The target is a minor tail protein from Nocardiaceae: MNPSIPIKIIGAGNGEEVIVNGPGARNITLGEGQVQGIYETPVDVEYSRARKQRGATFKGLELPDRQMTLGFNVVGGHGLEWSDEHQFLRSLFTYQLDPWWDEDELARIVAGVKDDIRELHIAMSEEPDFNPDLDPEHQRYGNVFYKLIAAQPLWESPTEVTVWETSGSSGSGLIPCSNPTDQTMYQTLKLTRGIWTAPDVSWVGAPRRRKPGGVYGTRTIPLQPVTSQHGTVEISLDPMKVMFRDAGKSNVTGQVGGNYFFMHPIPPHTPLTMLPISVTGAPAGGARAELHQPRLWGSFVGGY

The starting design is a 68-residue minibinder: MRRRRRRILTEEQYVAQSLLLNEDAYVSNPNLTPETREIIDEALEVARRDPDNSEEMRRVLARWRRSR

Co-folded model of the target and the binder:
Amino acid sequence: MNPSIPIKIIGAGNGEEVIVNGPGARNITLGEGQVQGIYETPVDVEYSRARKQRGATFKGLELPDRQMTLGFNVVGGHGLEWSDEHQFLRSLFTYQLDPWWDEDELARIVAGVKDDIRELHIAMSEEPDFNPDLDPEHQRYGNVFYKLIAAQPLWESPTEVTVWETSGSSGSGLIPCSNPTDQTMYQTLKLTRGIWTAPDVSWVGAPRRRKPGGVYGTRTIPLQPVTSQHGTVEISLDPMKVMFRDAGKSNVTGQVGGNYFFMHPIPPHTPLTMLPISVTGAPAGGARAELHQPRLWGSFVGGY
Amino acid sequence: MRRRRRRILTEEQYVAQSLLLNEDAYVSNPNLTPETREIIDEALEVARRDPDNSEEMRRVLARWRRSR
Repeated sequence: MNPSIPIKIIGAGNGEEVIVNGPGARNITLGEGQVQGIYETPVDVEYSRARKQRGATFKGLELPDRQMTLGFNVVGGHGLEWSDEHQFLRSLFTYQLDPWWDEDELARIVAGVKDDIRELHIAMSEEPDFNPDLDPEHQRYGNVFYKLIAAQPLWESPTEVTVWETSGSSGSGLIPCSNPTDQTMYQTLKLTRGIWTAPDVSWVGAPRRRKPGGVYGTRTIPLQPVTSQHGTVEISLDPMKVMFRDAGKSNVTGQVGGNYFFMHPIPPHTPLTMLPISVTGAPAGGARAELHQPRLWGSFVGGY
Repeated sequence: MRRRRRRILTEEQYVAQSLLLNEDAYVSNPNLTPETREIIDEALEVARRDPDNSEEMRRVLARWRRSR
């Protein structure tokens, strides 16, 4: 147990919250030495070996699901019996999203120091392990272990959104972009009506000194029109998502992407960089671009 | 059921994965020039054989003009 680091659980379906470590923890606390899997990034490193090759050739990295163990000490107190607290703890977790409730959310574990608060979405991967020696209601104490999985294994802090706007039907300027995290950032660019030229630069240099450079260091993409029928268009760099979607969630990659596609997510530790952006043919009231910059971290602390 | 795992991708691996995921949108894209379609078709073929073959992908993409 790390008594100085605050940790709380937010129950599934935007359920109740409980502080389980640090100031404010009460009847349900994390047990010393009973917390595994929250500190380091889960990584599978892949190598291949050619016949007769000495050593191996690096092939890549995968980020598997994050598998965690949380052991809890559960006590009666503060007007509650052990059984009340045991049931409350169990009520926070589910195995999956409710298939009949579109707005359901998994439980979250929330941790961090100072103002740097991060979260994971978690689900049970097996039944809790609880084998008391004595009657826990009489003893007012039980120790129970939860095996949990985060399918998206990286700790999340709030997405940063930066904006570029013009008040007329055309304009050009710079949109701020950064990635202070230790993970590749898959940004989303959200565009209003108009004919946009958007940035897609390649990056060079060491962590914290990276800048646009290389073969595509000045790359911009002239898009086809974003129309009133589209409403807005979101361009996602996430390789697991459709790249271009309109407000109605239609795949508009061919319509808006035209002869181009985006190639360059934002590397780890990329300092604040001003990227070129422009629009023509926008409505008289102007145009707006938003750059959504997710903040994903390997651990709940550090990674700067 | 197997969950899709996120990977830490090189630039070439990123392009391969993005092209494969978005293949239908590129195949049906009426705005591609014949030159770009040829490059994308070849890049898709490389990605289908081995999405981790960064060297071959790099060779295919080298034909792409810089400001694209």

The site has two parts. A short binder strand pairs with the target's backbone at Leu61 and Leu63, while the binder's first helix lies across a surface made mostly of loops, including target Pro239, Met240, Phe261 and Met263. Every structure and outcome here comes from computational prediction, not measurement.

Round 1 tries Val15Trp, and compared with the starting design, the binder shows a large loss of predicted affinity. Val15, in the binder's first helix, rests against target Phe261 and Met263. With tryptophan the binder can't be placed reliably, perhaps because the big ring doesn't fit. The start remains the current lead.

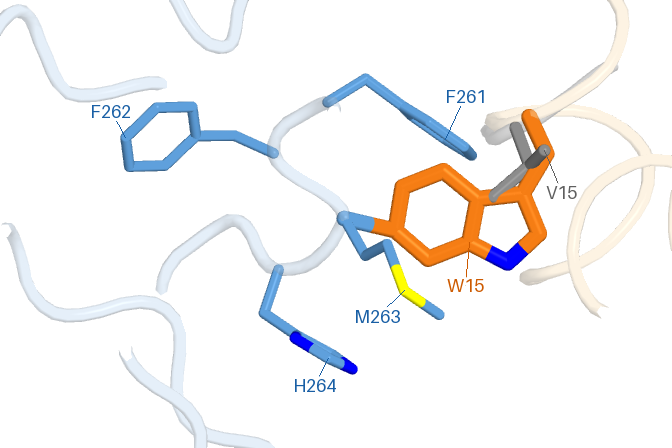
Val15Trp, with the old side chain in gray, the new one in orange, and target Phe261, Phe262, Met263 and His264 in blue. These views use one predicted model apiece and draw its polar contacts as dashes; a bond that most other predictions lack is treated as absent in the text.

For Gln17Phe in round 2, the predicted binding verdict is strongly unfavorable, and the edit is dropped. Gln17, on the same helix, lies against target Pro239. Aromatic rings often stack well on proline, but this variant yields no trustworthy complex, so the cause is unclear.

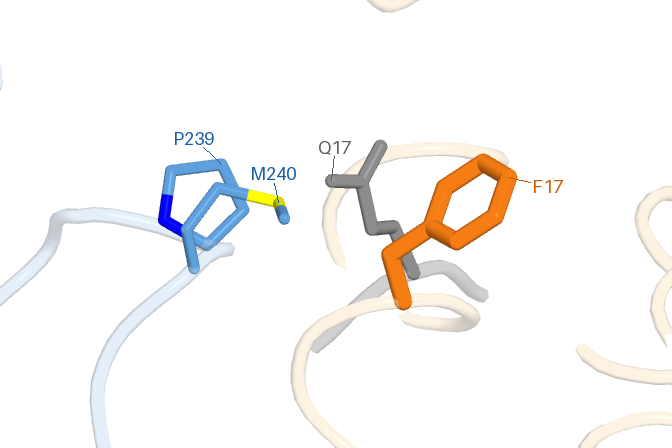
Gln17Phe beside target Pro239 and Met240.

Round 3 puts Arg6Ile up against the current lead. Its predicted binding is better, and it takes over. This binder strand position keeps its backbone hydrogen bond to target Leu63, but trades a salt bridge with target Asp238 for nonpolar contact with Leu63 and Pro153. Binder Arg4 also leaves target Met240. Isoleucine's liking for strands and greasy neighbors may help, at least in this version of the binder.

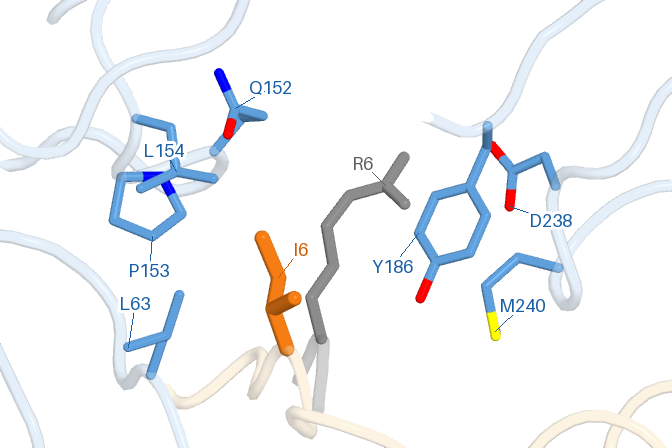
Arg6Ile among target Leu63, Pro153, Asp238 and Met240.

With Arg5Tyr + Tyr26Thr in round 4, modelled binding is essentially unaffected. Binder loop position 5 gives up salt bridges to target Asp44 and Glu62 but stays against Pro64. Helix position 26 loses target Phe261 and only grazes Thr253. New contacts elsewhere, such as binder Trp64 against target Tyr260, may compensate. Neither edit is kept.

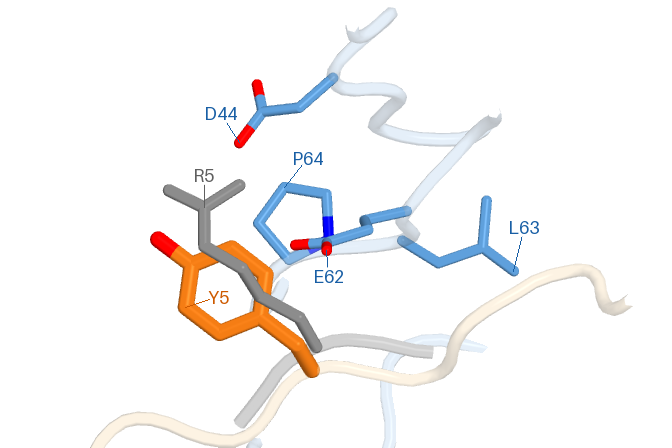
Arg5Tyr near target Asp44, Glu62 and Pro64.

Round 5 brings Leu21Thr and a large gain in predicted affinity, making this the current lead. Like leucine, threonine at this first-helix position sits against target Met240 and Lys241, but it adds a hydrogen bond to the backbone of target Pro239. Binder Ser18 now meets that proline too. A smaller, polar side chain plausibly lets the helix settle onto the loop.

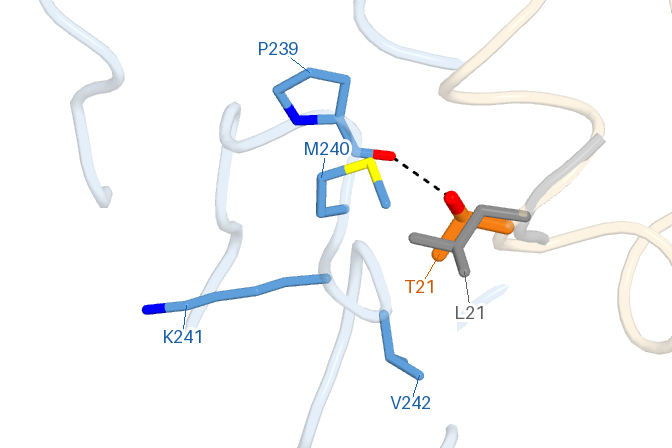
Leu21Thr alongside target Pro239, Met240 and Lys241.

For Ile6Val in round 6, the computed verdict is neutral, so isoleucine stays. Valine preserves the strand pairing and the contacts with target Leu63 and Pro153. One carbon shorter, it misses target Leu154, a contact that appears dispensable.

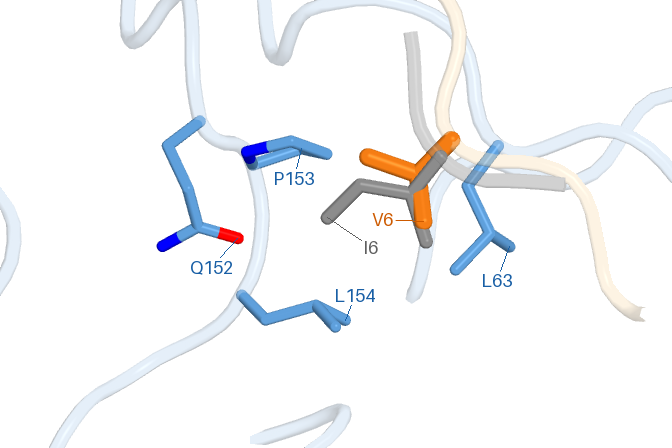
Ile6Val with target Leu63, Pro153 and Leu154.

Round 7 tests Ile6Arg, restoring the original residue, and predicted binding is about equivalent. Arginine holds the backbone bond to target Leu63 and touches Pro153, without regaining its old salt bridge. Isoleucine is retained, but its earlier advantage seems to depend on context, since it no longer shows with binder Thr21 present.

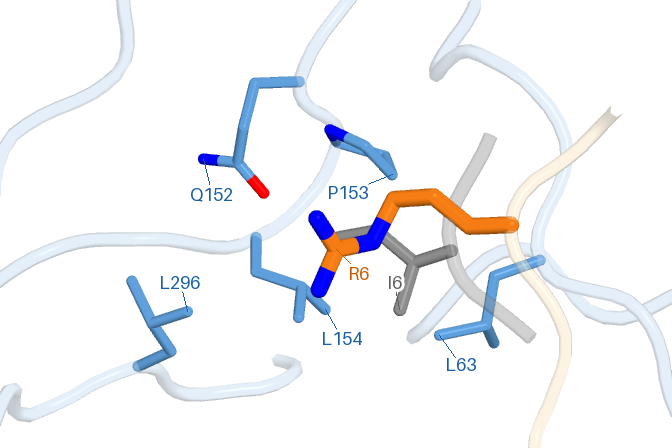
Ile6Arg with target Leu63, Gln152, Pro153 and Leu154.

With Glu11Gln + Arg66Asp in round 8, predicted binding improves, and both edits join the current lead. In the binder's first helix, position 11 swaps a hydrogen bond to target His264 for one to the backbone of Met263. In the binder's tail, Arg66 had no stable partner, whereas aspartate leans on target Tyr260. Either edit, or both, could be responsible.

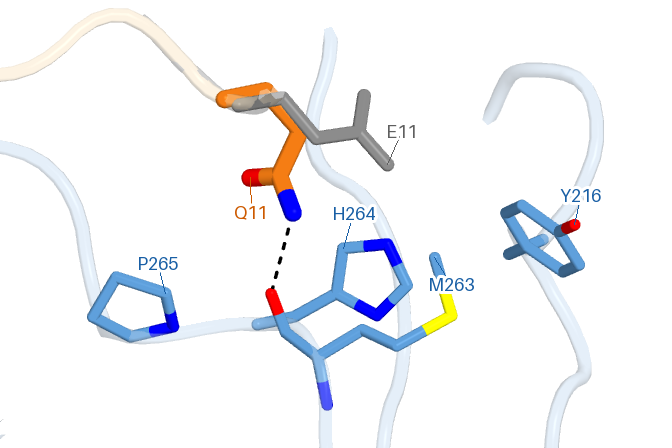
Glu11Gln near target Met263, His264 and Pro265.

Round 9 introduces Ala25Pro, and predicted affinity falls far below that of the current lead, which stands. The position still touches target Thr253 and even gains a backbone hydrogen bond with Gly254, so the contacts don't explain the drop. Proline lacks the amide hydrogen that a helix relies on, and may strain the binder's first helix.

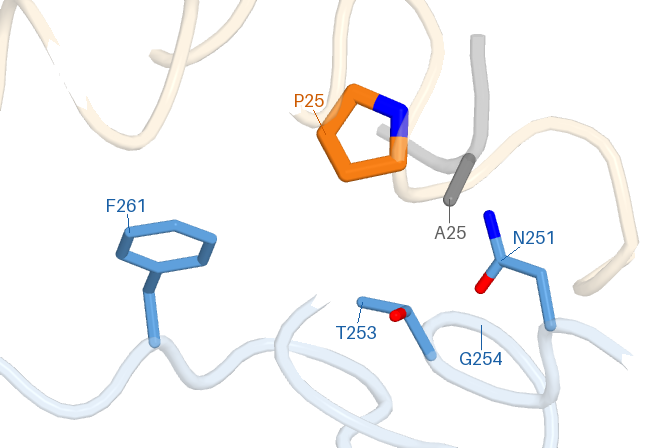
Ala25Pro beside target Asn251, Thr253 and Gly254.

Looking at Tyr14Ile in round 10, the predicted verdict is neutral, and tyrosine stays. Isoleucine at this first-helix position still reaches target Tyr186, Pro239 and Pro265, but loses Met263 and Leu237, including a hydrogen bond to the latter's backbone. Gains elsewhere, such as a bond from binder Ser67's backbone to target Arg219, may offset that.

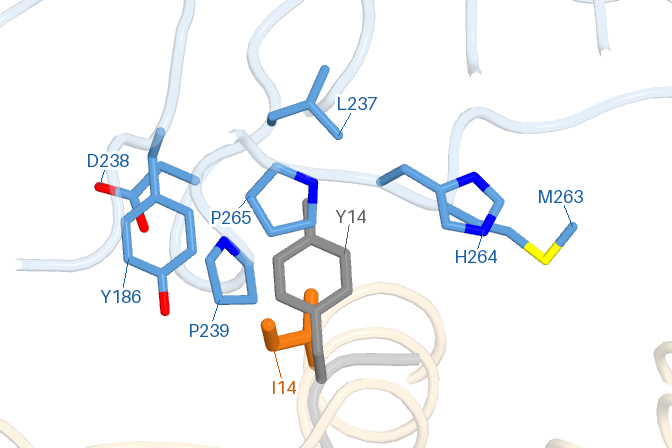
Tyr14Ile among target Tyr186, Leu237, Pro239, Met263 and Pro265.

The Ser67Gln variant of round 11 is predicted to bind about as well as the current lead, and is set aside. Serine in the binder's tail only brushes target Tyr216. Glutamine hydrogen-bonds to target Arg219 and the backbone of Asn259, and lies against Tyr260. The cost of ordering a flexible tail may cancel the benefit.

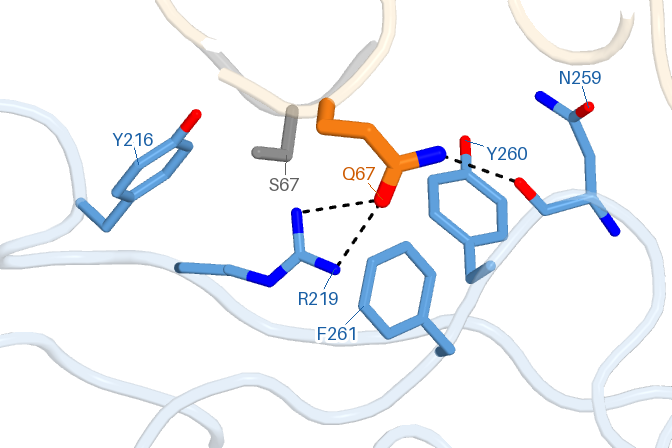
Ser67Gln with target Tyr216, Arg219, Asn259 and Tyr260.

In round 12, Leu61Ile + Asp66Asn leaves expected binding about the same, and neither edit is adopted. Position 61, in the binder's third helix, loses its faint touch on target Tyr216, and position 66 lets go of target Tyr260. Other contacts come and go, but neither of these two looks essential.

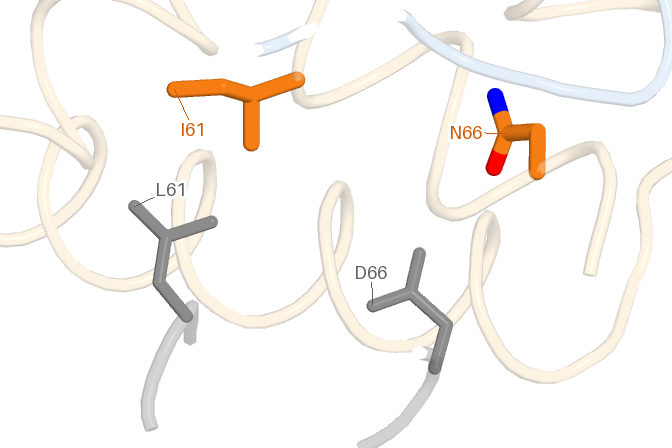
Leu61Ile + Asp66Asn, with the old binder laid onto the new pose and no target residue close enough to draw.

Round 13 tries Asn29Met, which loses predicted affinity relative to the current lead and is discarded. In the loop after the binder's first helix, Asn29 touches target Gly254 and hydrogen-bonds to the backbone of Gly258. Methionine spreads over both and target Gly257, but lacks that bond. A short polar side chain probably suits this exposed backbone better.

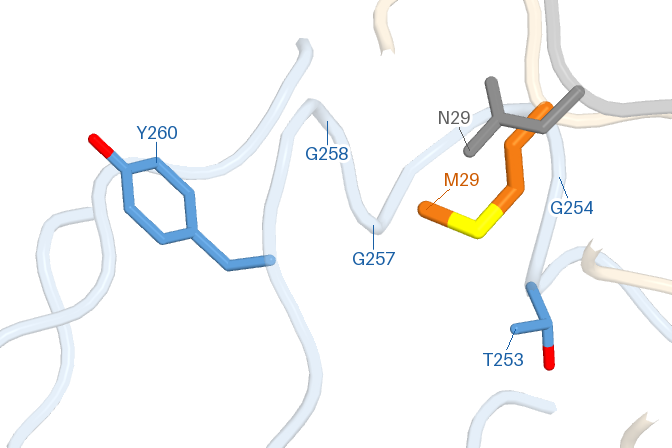
Asn29Met beside target Gly254, Gly257 and Gly258.

For Ala25Phe in round 14, the modelled verdict is neutral, so alanine remains. The ring keeps contact with target Thr253 and extends to Asn251. There seems to be room here, which suggests that proline's problem is backbone geometry more than size.

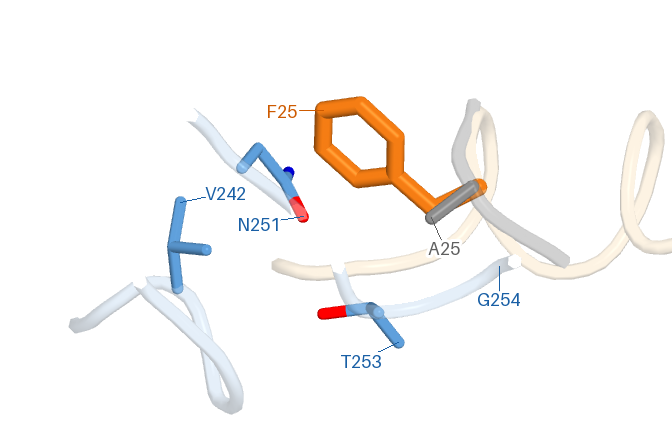
Ala25Phe near target Val242, Asn251 and Thr253.

Round 15 compares Asn29Tyr with the current lead. Its predicted binding is worse, and asparagine stays. Tyrosine hydrogen-bonds to the target backbone at Thr253, Gly258 and Tyr260, so a missing bond can't explain both results at this position. Methionine and tyrosine are both larger than asparagine, making bulk the likelier shared problem.

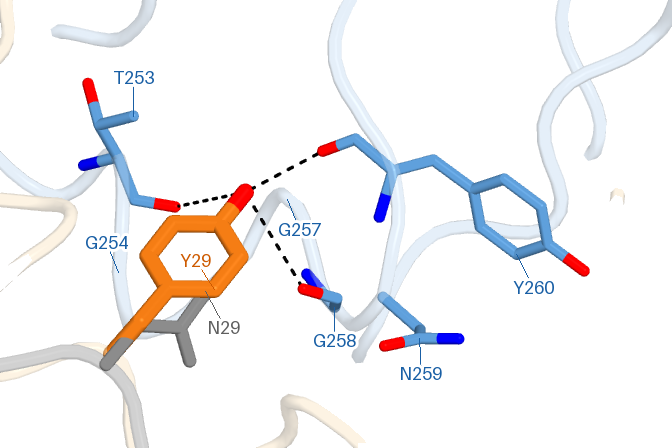
Asn29Tyr among target Thr253, Gly254, Gly258 and Tyr260.

With Ser67Asp in round 16, predicted binding is about unchanged, and the edit is left behind. Serine's glancing contact with target Tyr216 disappears and aspartate finds no lasting partner, again suggesting that this tail position matters little.

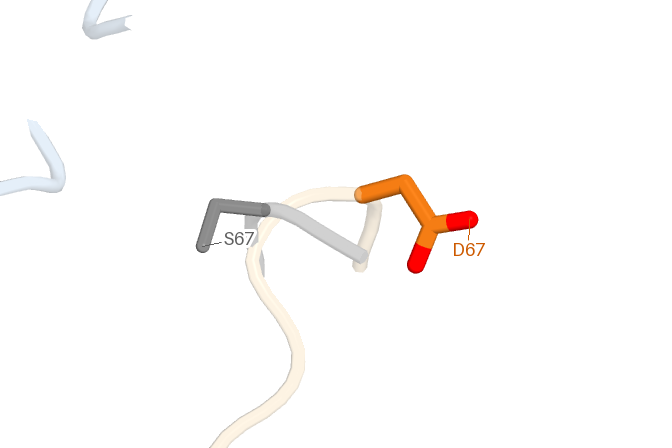
Ser67Asp, with the old binder overlaid on the new pose and no target residue near enough to show.

The best design carries Arg6Ile + Glu11Gln + Leu21Thr + Arg66Asp. It has a confidently modelled interface and is predicted to bind far better than the start.

Its sequence is: MRRRRIRILTQEQYVAQSLLTNEDAYVSNPNLTPETREIIDEALEVARRDPDNSEEMRRVLARWRDSR

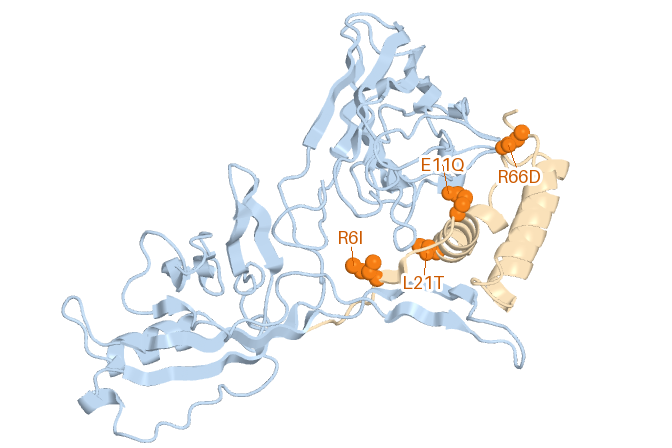
The whole final complex, with the target in pale blue, the binder in pale orange and the side chains that differ from the start as orange spheres.

So what does this target want? Above all, the predictions favor a first helix that fits closely against its loops. That means a small hydrogen-bonding threonine at binder position 21, facing the backbone of target Pro239, and a compact valine at 15 against target Phe261 and Met263. Just beyond the helix, short, polar Asn29 suits the target's glycine-rich stretch. Binder Gln11 and Asp66 are favored as a pair, though their separate contributions are unknown.

On the binder's strand, position 6 pairs with the target backbone whether it holds isoleucine, valine or arginine, and all three fare alike once Thr21 is present. The predictions argue against tryptophan at binder position 15, phenylalanine at 17, proline at 25 and bulky residues at 29. Extra contacts alone, as with phenylalanine at 25 or glutamine at 67, bring no predicted gain.